# Mutating a nanobody against a RelE/StbE toxin

The target is a bacterial RelE/StbE family addiction module toxin.

Target sequence: MTVVYLESARKQLKRLDNSIRRRILDYMDEVAQLKNPESRGKMLVGKLHGFWRYRVGDYRILCRINDKALVITVIKLGHRSAVYNA

Starting nanobody, numbered sequentially along the chain: QVQLVESGGGLVQAGGSLRLSCAASGIIDDLIEMGWYRQAPGKERELVAGIEVDFGSTYYADSVKGRFTISRDNAKNTVYLQMNSLKPEDTAVYYCAALDIFGDEPNYWGQGTQVTVSS

Structure prediction before any mutation:
Amino acid sequence: MTVVYLESARKQLKRLDNSIRRRILDYMDEVAQLKNPESRGKMLVGKLHGFWRYRVGDYRILCRINDKALVITVIKLGHRSAVYNA
Amino acid sequence: QVQLVESGGGLVQAGGSLRLSCAASGIIDDLIEMGWYRQAPGKERELVAGIEVDFGSTYYADSVKGRFTISRDNAKNTVYLQMNSLKPEDTAVYYCAALDIFGDEPNYWGQGTQVTVSS
Repeated sequence: MTVVYLESARKQLKRLDNSIRRRILDYMDEVAQLKNPESRGKMLVGKLHGFWRYRVGDYRILCRINDKALVITVIKLGHRSAVYNA
Repeated sequence: QVQLVESGGGLVQAGGSLRLSCAASGIIDDLIEMGWYRQAPGKERELVAGIEVDFGSTYYADSVKGRFTISRDNAKNTVYLQMNSLKPEDTAVYYCAALDIFGDEPNYWGQGTQVTVSS
């Protein structure tokens, strides 16, 4: 599958340190090469088809998967800090 | 944190219409989905409709398909539920709910607004 990043996700990636940005980009490229990309992700609650969430460290990555177009669209990133968990 | 405030409930005759609103405020950048649940007396809370925040993809419970429409005003962070062709069985307290990117199920809830449909 091909990975596409929405503008919101691209802006978020630009603000990251190079090492974590590379980890996220490499992770999504690995997911896109899997026979079943869903196997590493979690389907969102409810009945929305094609919405998946992945985890890289403290980051969560929201994606839409279109099996017919063979595209994974990265929608946005979320970051969980120790402050959020307190 | 996120606060949800519902409005628009009331008493209406069967066949009538109501429009519910839910305004989200606070730290809303991590929200990924908003929706409506309802709970009638003596029954479990059930999903009515939901909308994905970024793409606007929607879904509905079978019991309301074709009668209810969920929509979102991105500029105001407000979600609406247009309820048409109301039936007495739609009588319930309607709750706005939201899911952030970290949760597995809705983790923010409004106080609820009563909808009563008389025959």

Every structure and binding outcome described here is computed rather than measured.

## The three CDRs on the toxin's strands

The first step combines D54S and F55T in CDR2 with F102V and P106I in CDR3, and is predicted to be severely damaging. In the starting nanobody, D54 forms a salt bridge with toxin K76, F55 lies against toxin L6, F51, R64 and I75, and F102 covers toxin R60 and G78 through R80. Nanobody P106 has no consistent partner. The variant cannot be placed reliably, so losing a charge and two rings is only a plausible explanation.

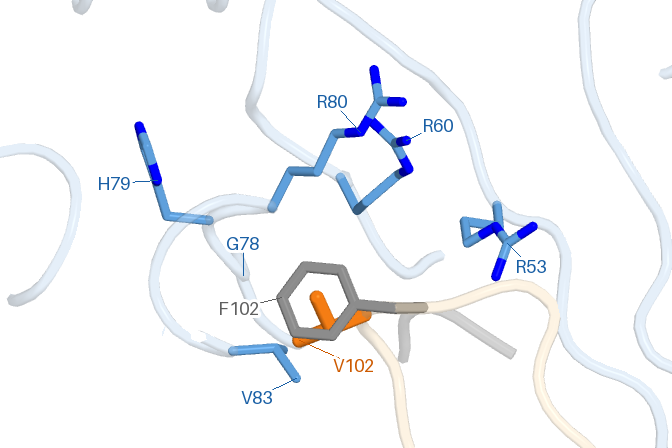
F102V beside toxin R60, H79 and R80, with the old side chain gray, the new one orange and toxin residues blue. Dashes in these pictures mark polar contacts in a single prediction; the text goes by what most predictions agree on, which may be fewer bonds.

Again from the start, I32K, S57N, Y59G and E105N are expected to reduce affinity sharply. Nanobody I32, in CDR1, rests on toxin L44 and L62, and Y59, in CDR2, on toxin L48. Burying a lysine among leucines is probably costly, but with four mutations and no dependable pose, the cause stays open.

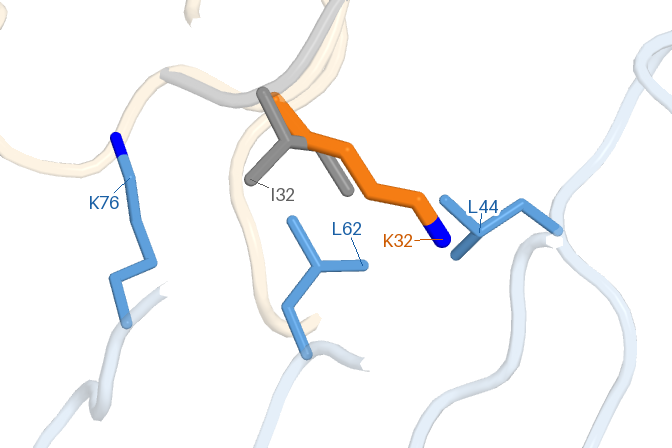
I32K, overlaid on the earlier design's pose, near toxin L44, L62 and K76.

F55L alone, in CDR2, is expected to enhance affinity, and this variant becomes the current lead. Leucine keeps the contacts with toxin F51, R64 and I75 while giving up toxin L6. The smaller hydrophobic side chain may simply fit this patch more comfortably.

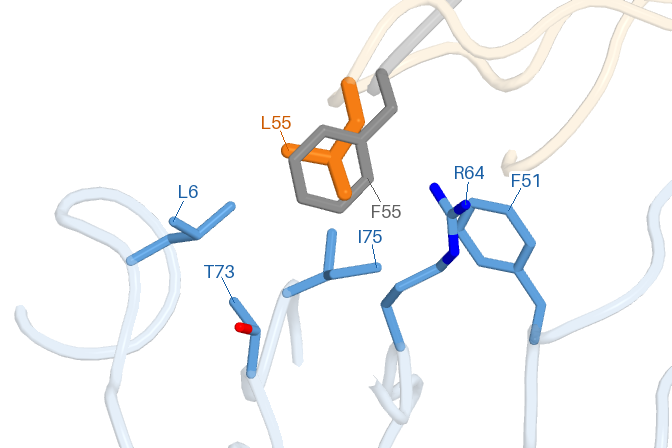
F55L among toxin L6, F51, R64 and I75.

In CDR1, L31K is predicted to be highly damaging. Nanobody L31 makes a backbone hydrogen bond to toxin K76, and the mutant has no trustworthy pose. Lysine could in principle make that bond too, so repulsion from toxin K76 or an altered loop shape may be responsible.

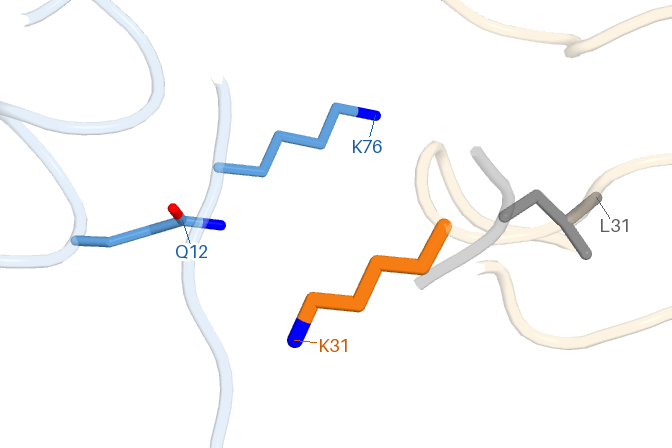
L31K with toxin Q12 and K76.

The CDR3 mutation F102M is expected to reduce affinity. Methionine still meets toxin R60, H79 and R80 but loses G78, and its backbone hydrogen bond goes to toxin R60 instead of R53. Although nanobody I101 picks up toxin K76, a flat ring seems to suit this surface better than a flexible chain.

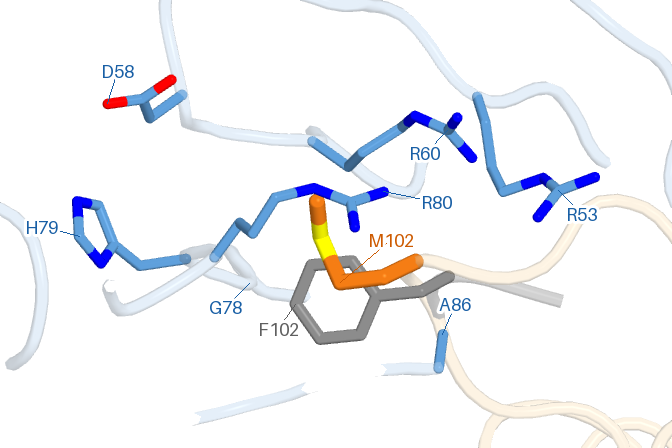
F102M against toxin R53, R60, G78, H79 and R80.

## Around the toxin's lysines and arginines

Made together across the three CDRs, D29H, E52D, Y59F and D104T are predicted to be damaging. Nanobody H29 keeps the backbone bond to toxin K76, but the shorter D52 loses toxin L48, and F59 lets go of toxin K47 and L48. Nanobody T104 cannot replace the salt bridges to toxin K42 and R53. Any of these losses could matter.

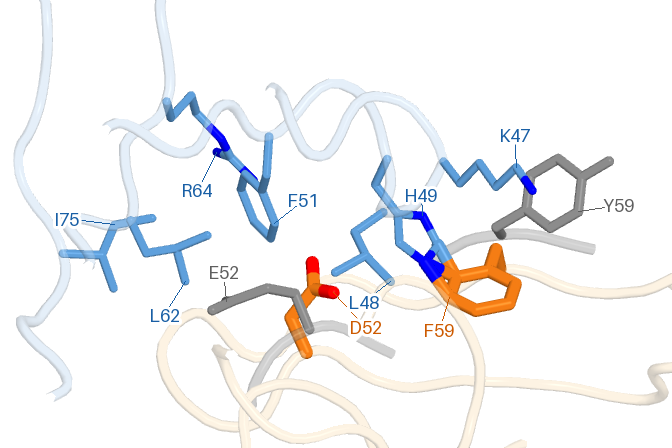
E52D and Y59F near toxin K47, L48 and F51.

Reduced affinity is also expected from D54W in CDR2. Tryptophan still leans on toxin I75 and K76 but cannot pair with the lysine's charge. Toxin K76 instead forms a salt bridge with nanobody D30 and loses its backbone bond with nanobody L31. This suggests that the acid at position 54 is worth more than extra bulk.

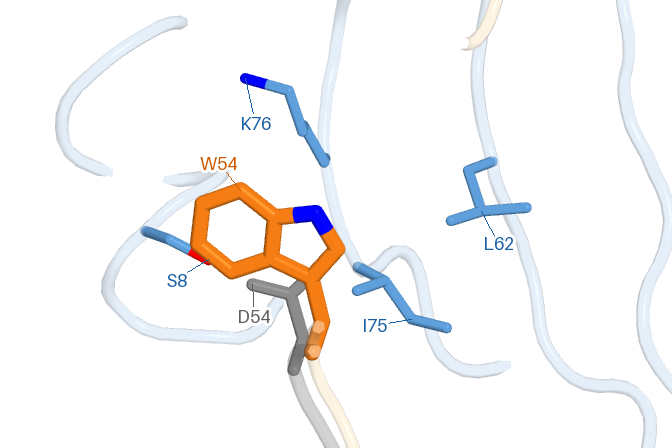
D54W beside toxin S8, I75 and K76.

D29Q, in CDR1, is predicted to be tolerated, with no real gain, so the current lead keeps D29. The hydrogen bond to toxin K76 survives, and because it uses the backbone, the side chain probably matters little.

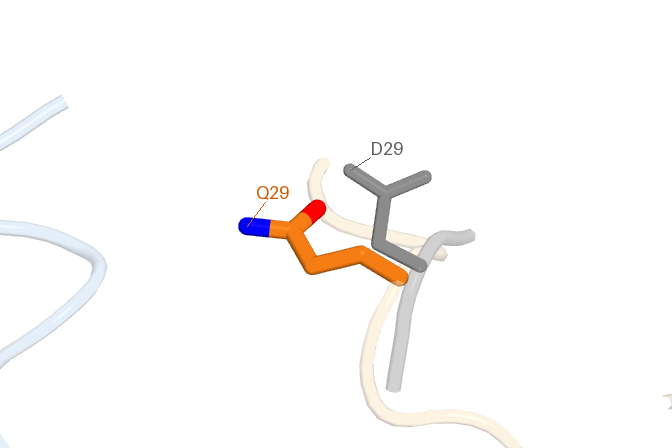
D29Q, with no toxin residue close enough to be drawn.

The next step, S57E in CDR2, is predicted to be advantageous and joins F55L in the current lead. Serine touches toxin F51 and hydrogen-bonds to toxin R64. Glutamate keeps the first contact and turns the second into a salt bridge, the likely source of the gain.

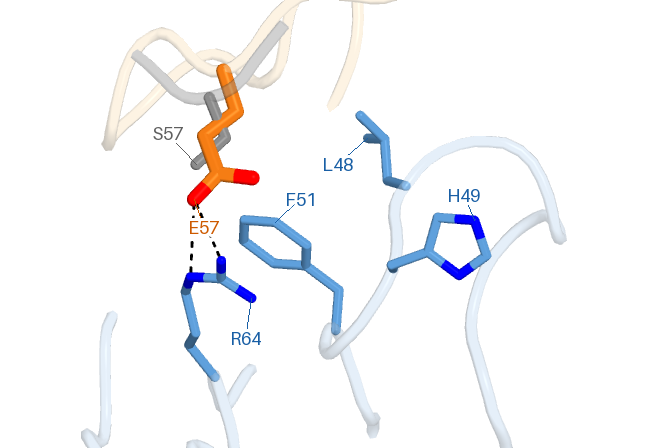
S57E next to toxin F51 and R64.

Back in CDR1, D30S is expected to reduce affinity. Aspartate only grazes toxin L77 and G78, serine only grazes toxin K76 and V83, and nanobody I101 even gains a backbone bond to toxin R60. The contacts do not explain this result.

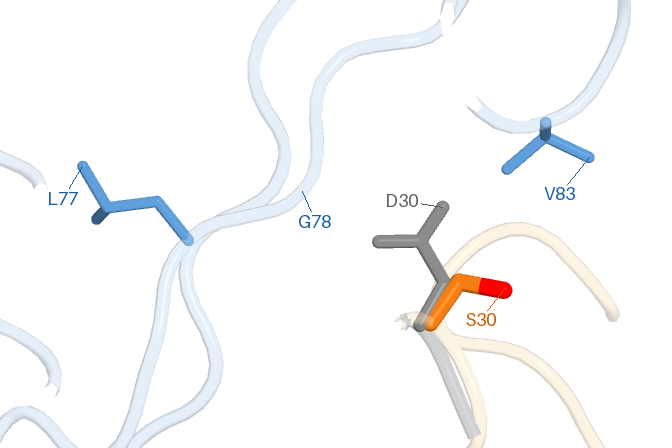
D30S near toxin L77, G78 and V83.

## The toxin's K47 loop and F51 patch

Affinity is expected to stay about the same with L99Q in CDR3, and the current lead stands. Leucine has no lasting contact with the toxin, and glutamine merely brushes toxin L44 and K47, so there seems little to lose or gain.

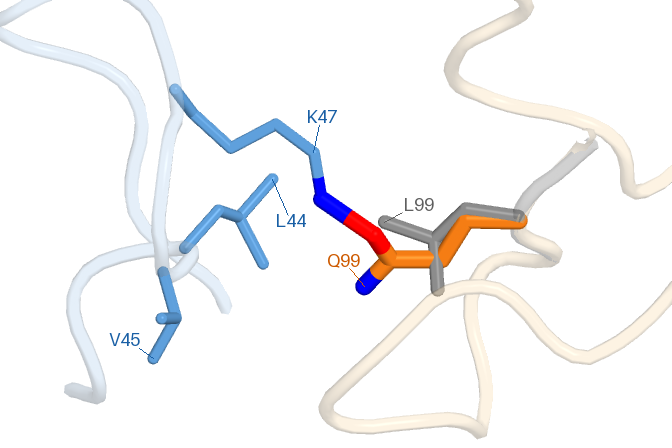
L99Q facing toxin L44, V45 and K47.

The CDR2 reversion L55F is predicted to be damaging. The ring regains toxin L6, but nanobody D54 stops packing against toxin K76, perhaps because the larger neighbour displaces it. Leucine is thus preferred with either serine or glutamate at nanobody position 57, even though phenylalanine touches more of the toxin.

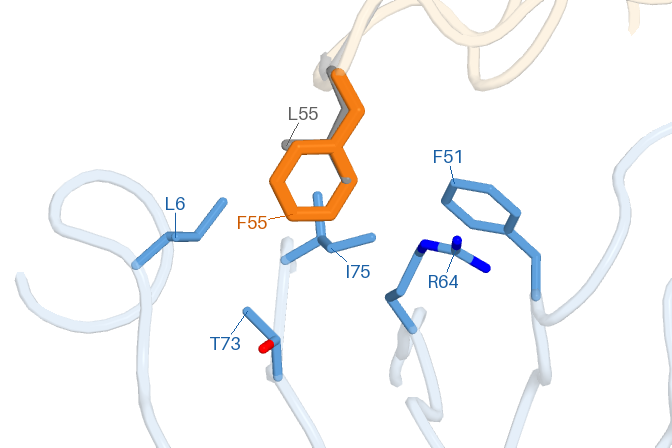
L55F among toxin L6, F51, R64 and I75.

Combining D30N, E52I, V53I and L99Q is expected to enhance affinity, and all four enter the current lead. Nanobody N30 hydrogen-bonds to the backbone of toxin H79, and Q99, neutral on its own, now bonds to toxin K47. Nanobody I52 meets toxin L48 and F51 as glutamate did, presumably as a better match for those nonpolar residues, while nanobody I53 makes no steady contact.

Nearby, nanobody I32 trades toxin L44 for L48 and K76, nanobody L55 trades toxin R64 for L6, and nanobody L31 loses its bond to toxin K76. No single mutation can take the credit.

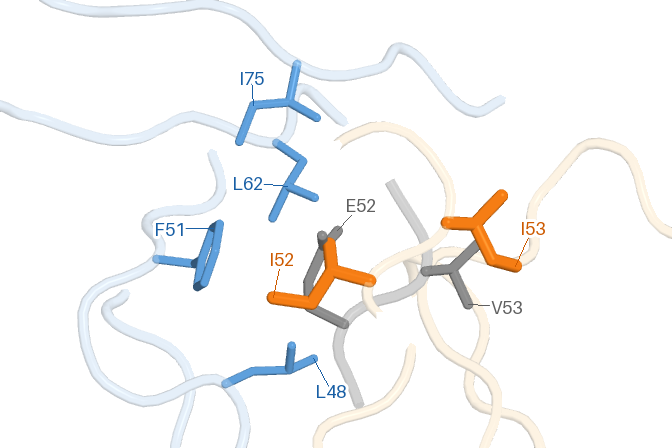
E52I and V53I with toxin L48, F51, L62 and I75.

## CDR1 and CDR2, from toxin Y84 to R64

I28N, D29N and I32F in CDR1, with D54S in CDR2, are expected to reduce affinity greatly. In the current lead, I32 fits against toxin L48, L62 and K76, while D54 bonds to toxin S8 and K76. The variant yields no reliable pose. Crowding by the new ring and removal of the salt bridge are both reasonable suspects.

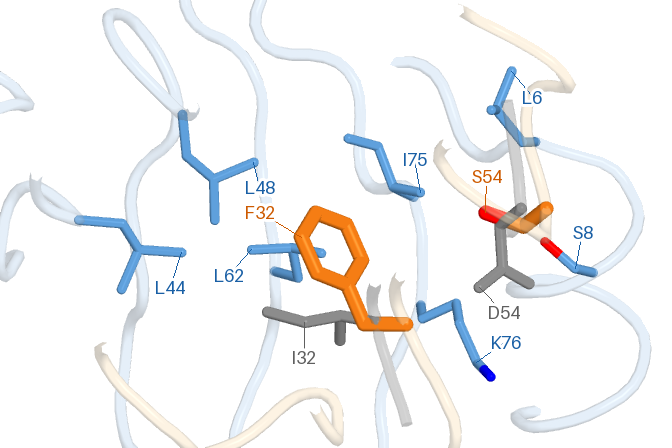
I32F and D54S near toxin S8, L48, L62 and K76.

The CDR1 mutation I27Y is predicted to be tolerated but is not carried forward. Isoleucine skims toxin A82 and Y84, whereas tyrosine settles against toxin Y84. That added packing at the toxin's tail apparently contributes little.

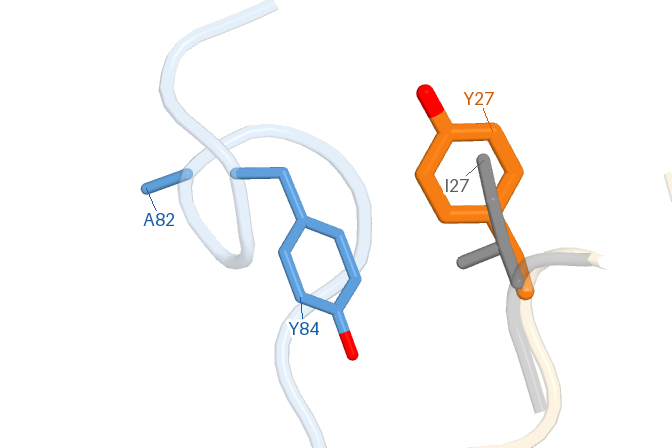
I27Y beside toxin A82 and Y84.

A step joining D29E in CDR1 with I52Q, L55T and E57R in CDR2 is predicted to be damaging. Nanobody E29 keeps its backbone bond but loses toxin Y84, and Q52 still touches toxin L48 and F51. Nanobody T55 retains only toxin I75. Nanobody R57 reaches toxin F51 and the backbone of toxin K47 and H49, yet puts a positive charge beside toxin R64, where the salt bridge was. Repulsion and thinner packing may both contribute.

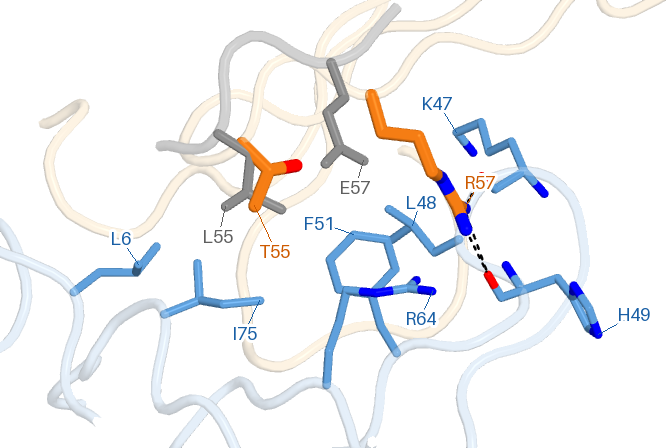
E57R and L55T with toxin K47, H49, F51, R64 and I75.

## The interface as a whole

The best design carries D30N, E52I, V53I, F55L, S57E and L99Q, which together are expected to enhance affinity greatly over the start. Its interface is predicted with confidence.

Final sequence: QVQLVESGGGLVQAGGSLRLSCAASGIIDNLIEMGWYRQAPGKERELVAGIIIDLGETYYADSVKGRFTISRDNAKNTVYLQMNSLKPEDTAVYYCAAQDIFGDEPNYWGQGTQVTVSS

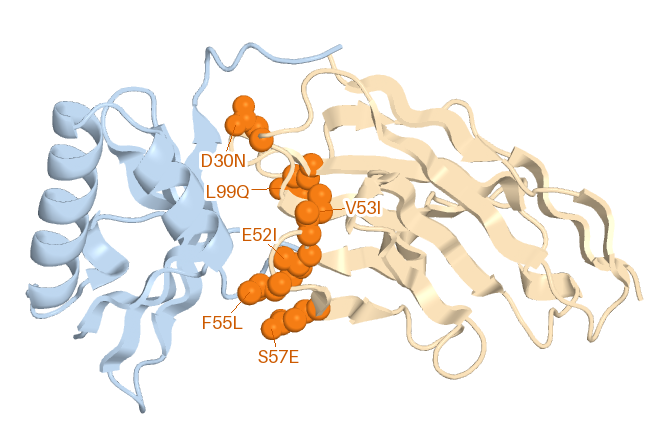
The final complex, with the toxin pale blue, the nanobody pale orange and side chains that differ from the start as orange spheres.

The predictions favor a binder that meets this toxin's basic residues with acids: nanobody D54 for toxin K76, E57 for toxin R64 and, less certainly, D104 for toxin K42 and R53. Over the nonpolar surface formed by toxin L48, F51, L62 and I75, they favor medium-sized aliphatic side chains, most clearly nanobody L55 and, from combined mutations only, I32 and I52. In CDR3 they prefer phenylalanine to methionine at position 102, within a stretch from I101 to G103 that makes backbone bonds to toxin R53. Nanobody N30 and Q99 add hydrogen bonds, while positions 27 and 29 allow some variation.

The predictions argue against lysine at nanobody position 31, serine at 30, tryptophan at 54 and phenylalanine at 55. More tentatively, they discourage putting a positive charge among the toxin's leucines or beside its R64.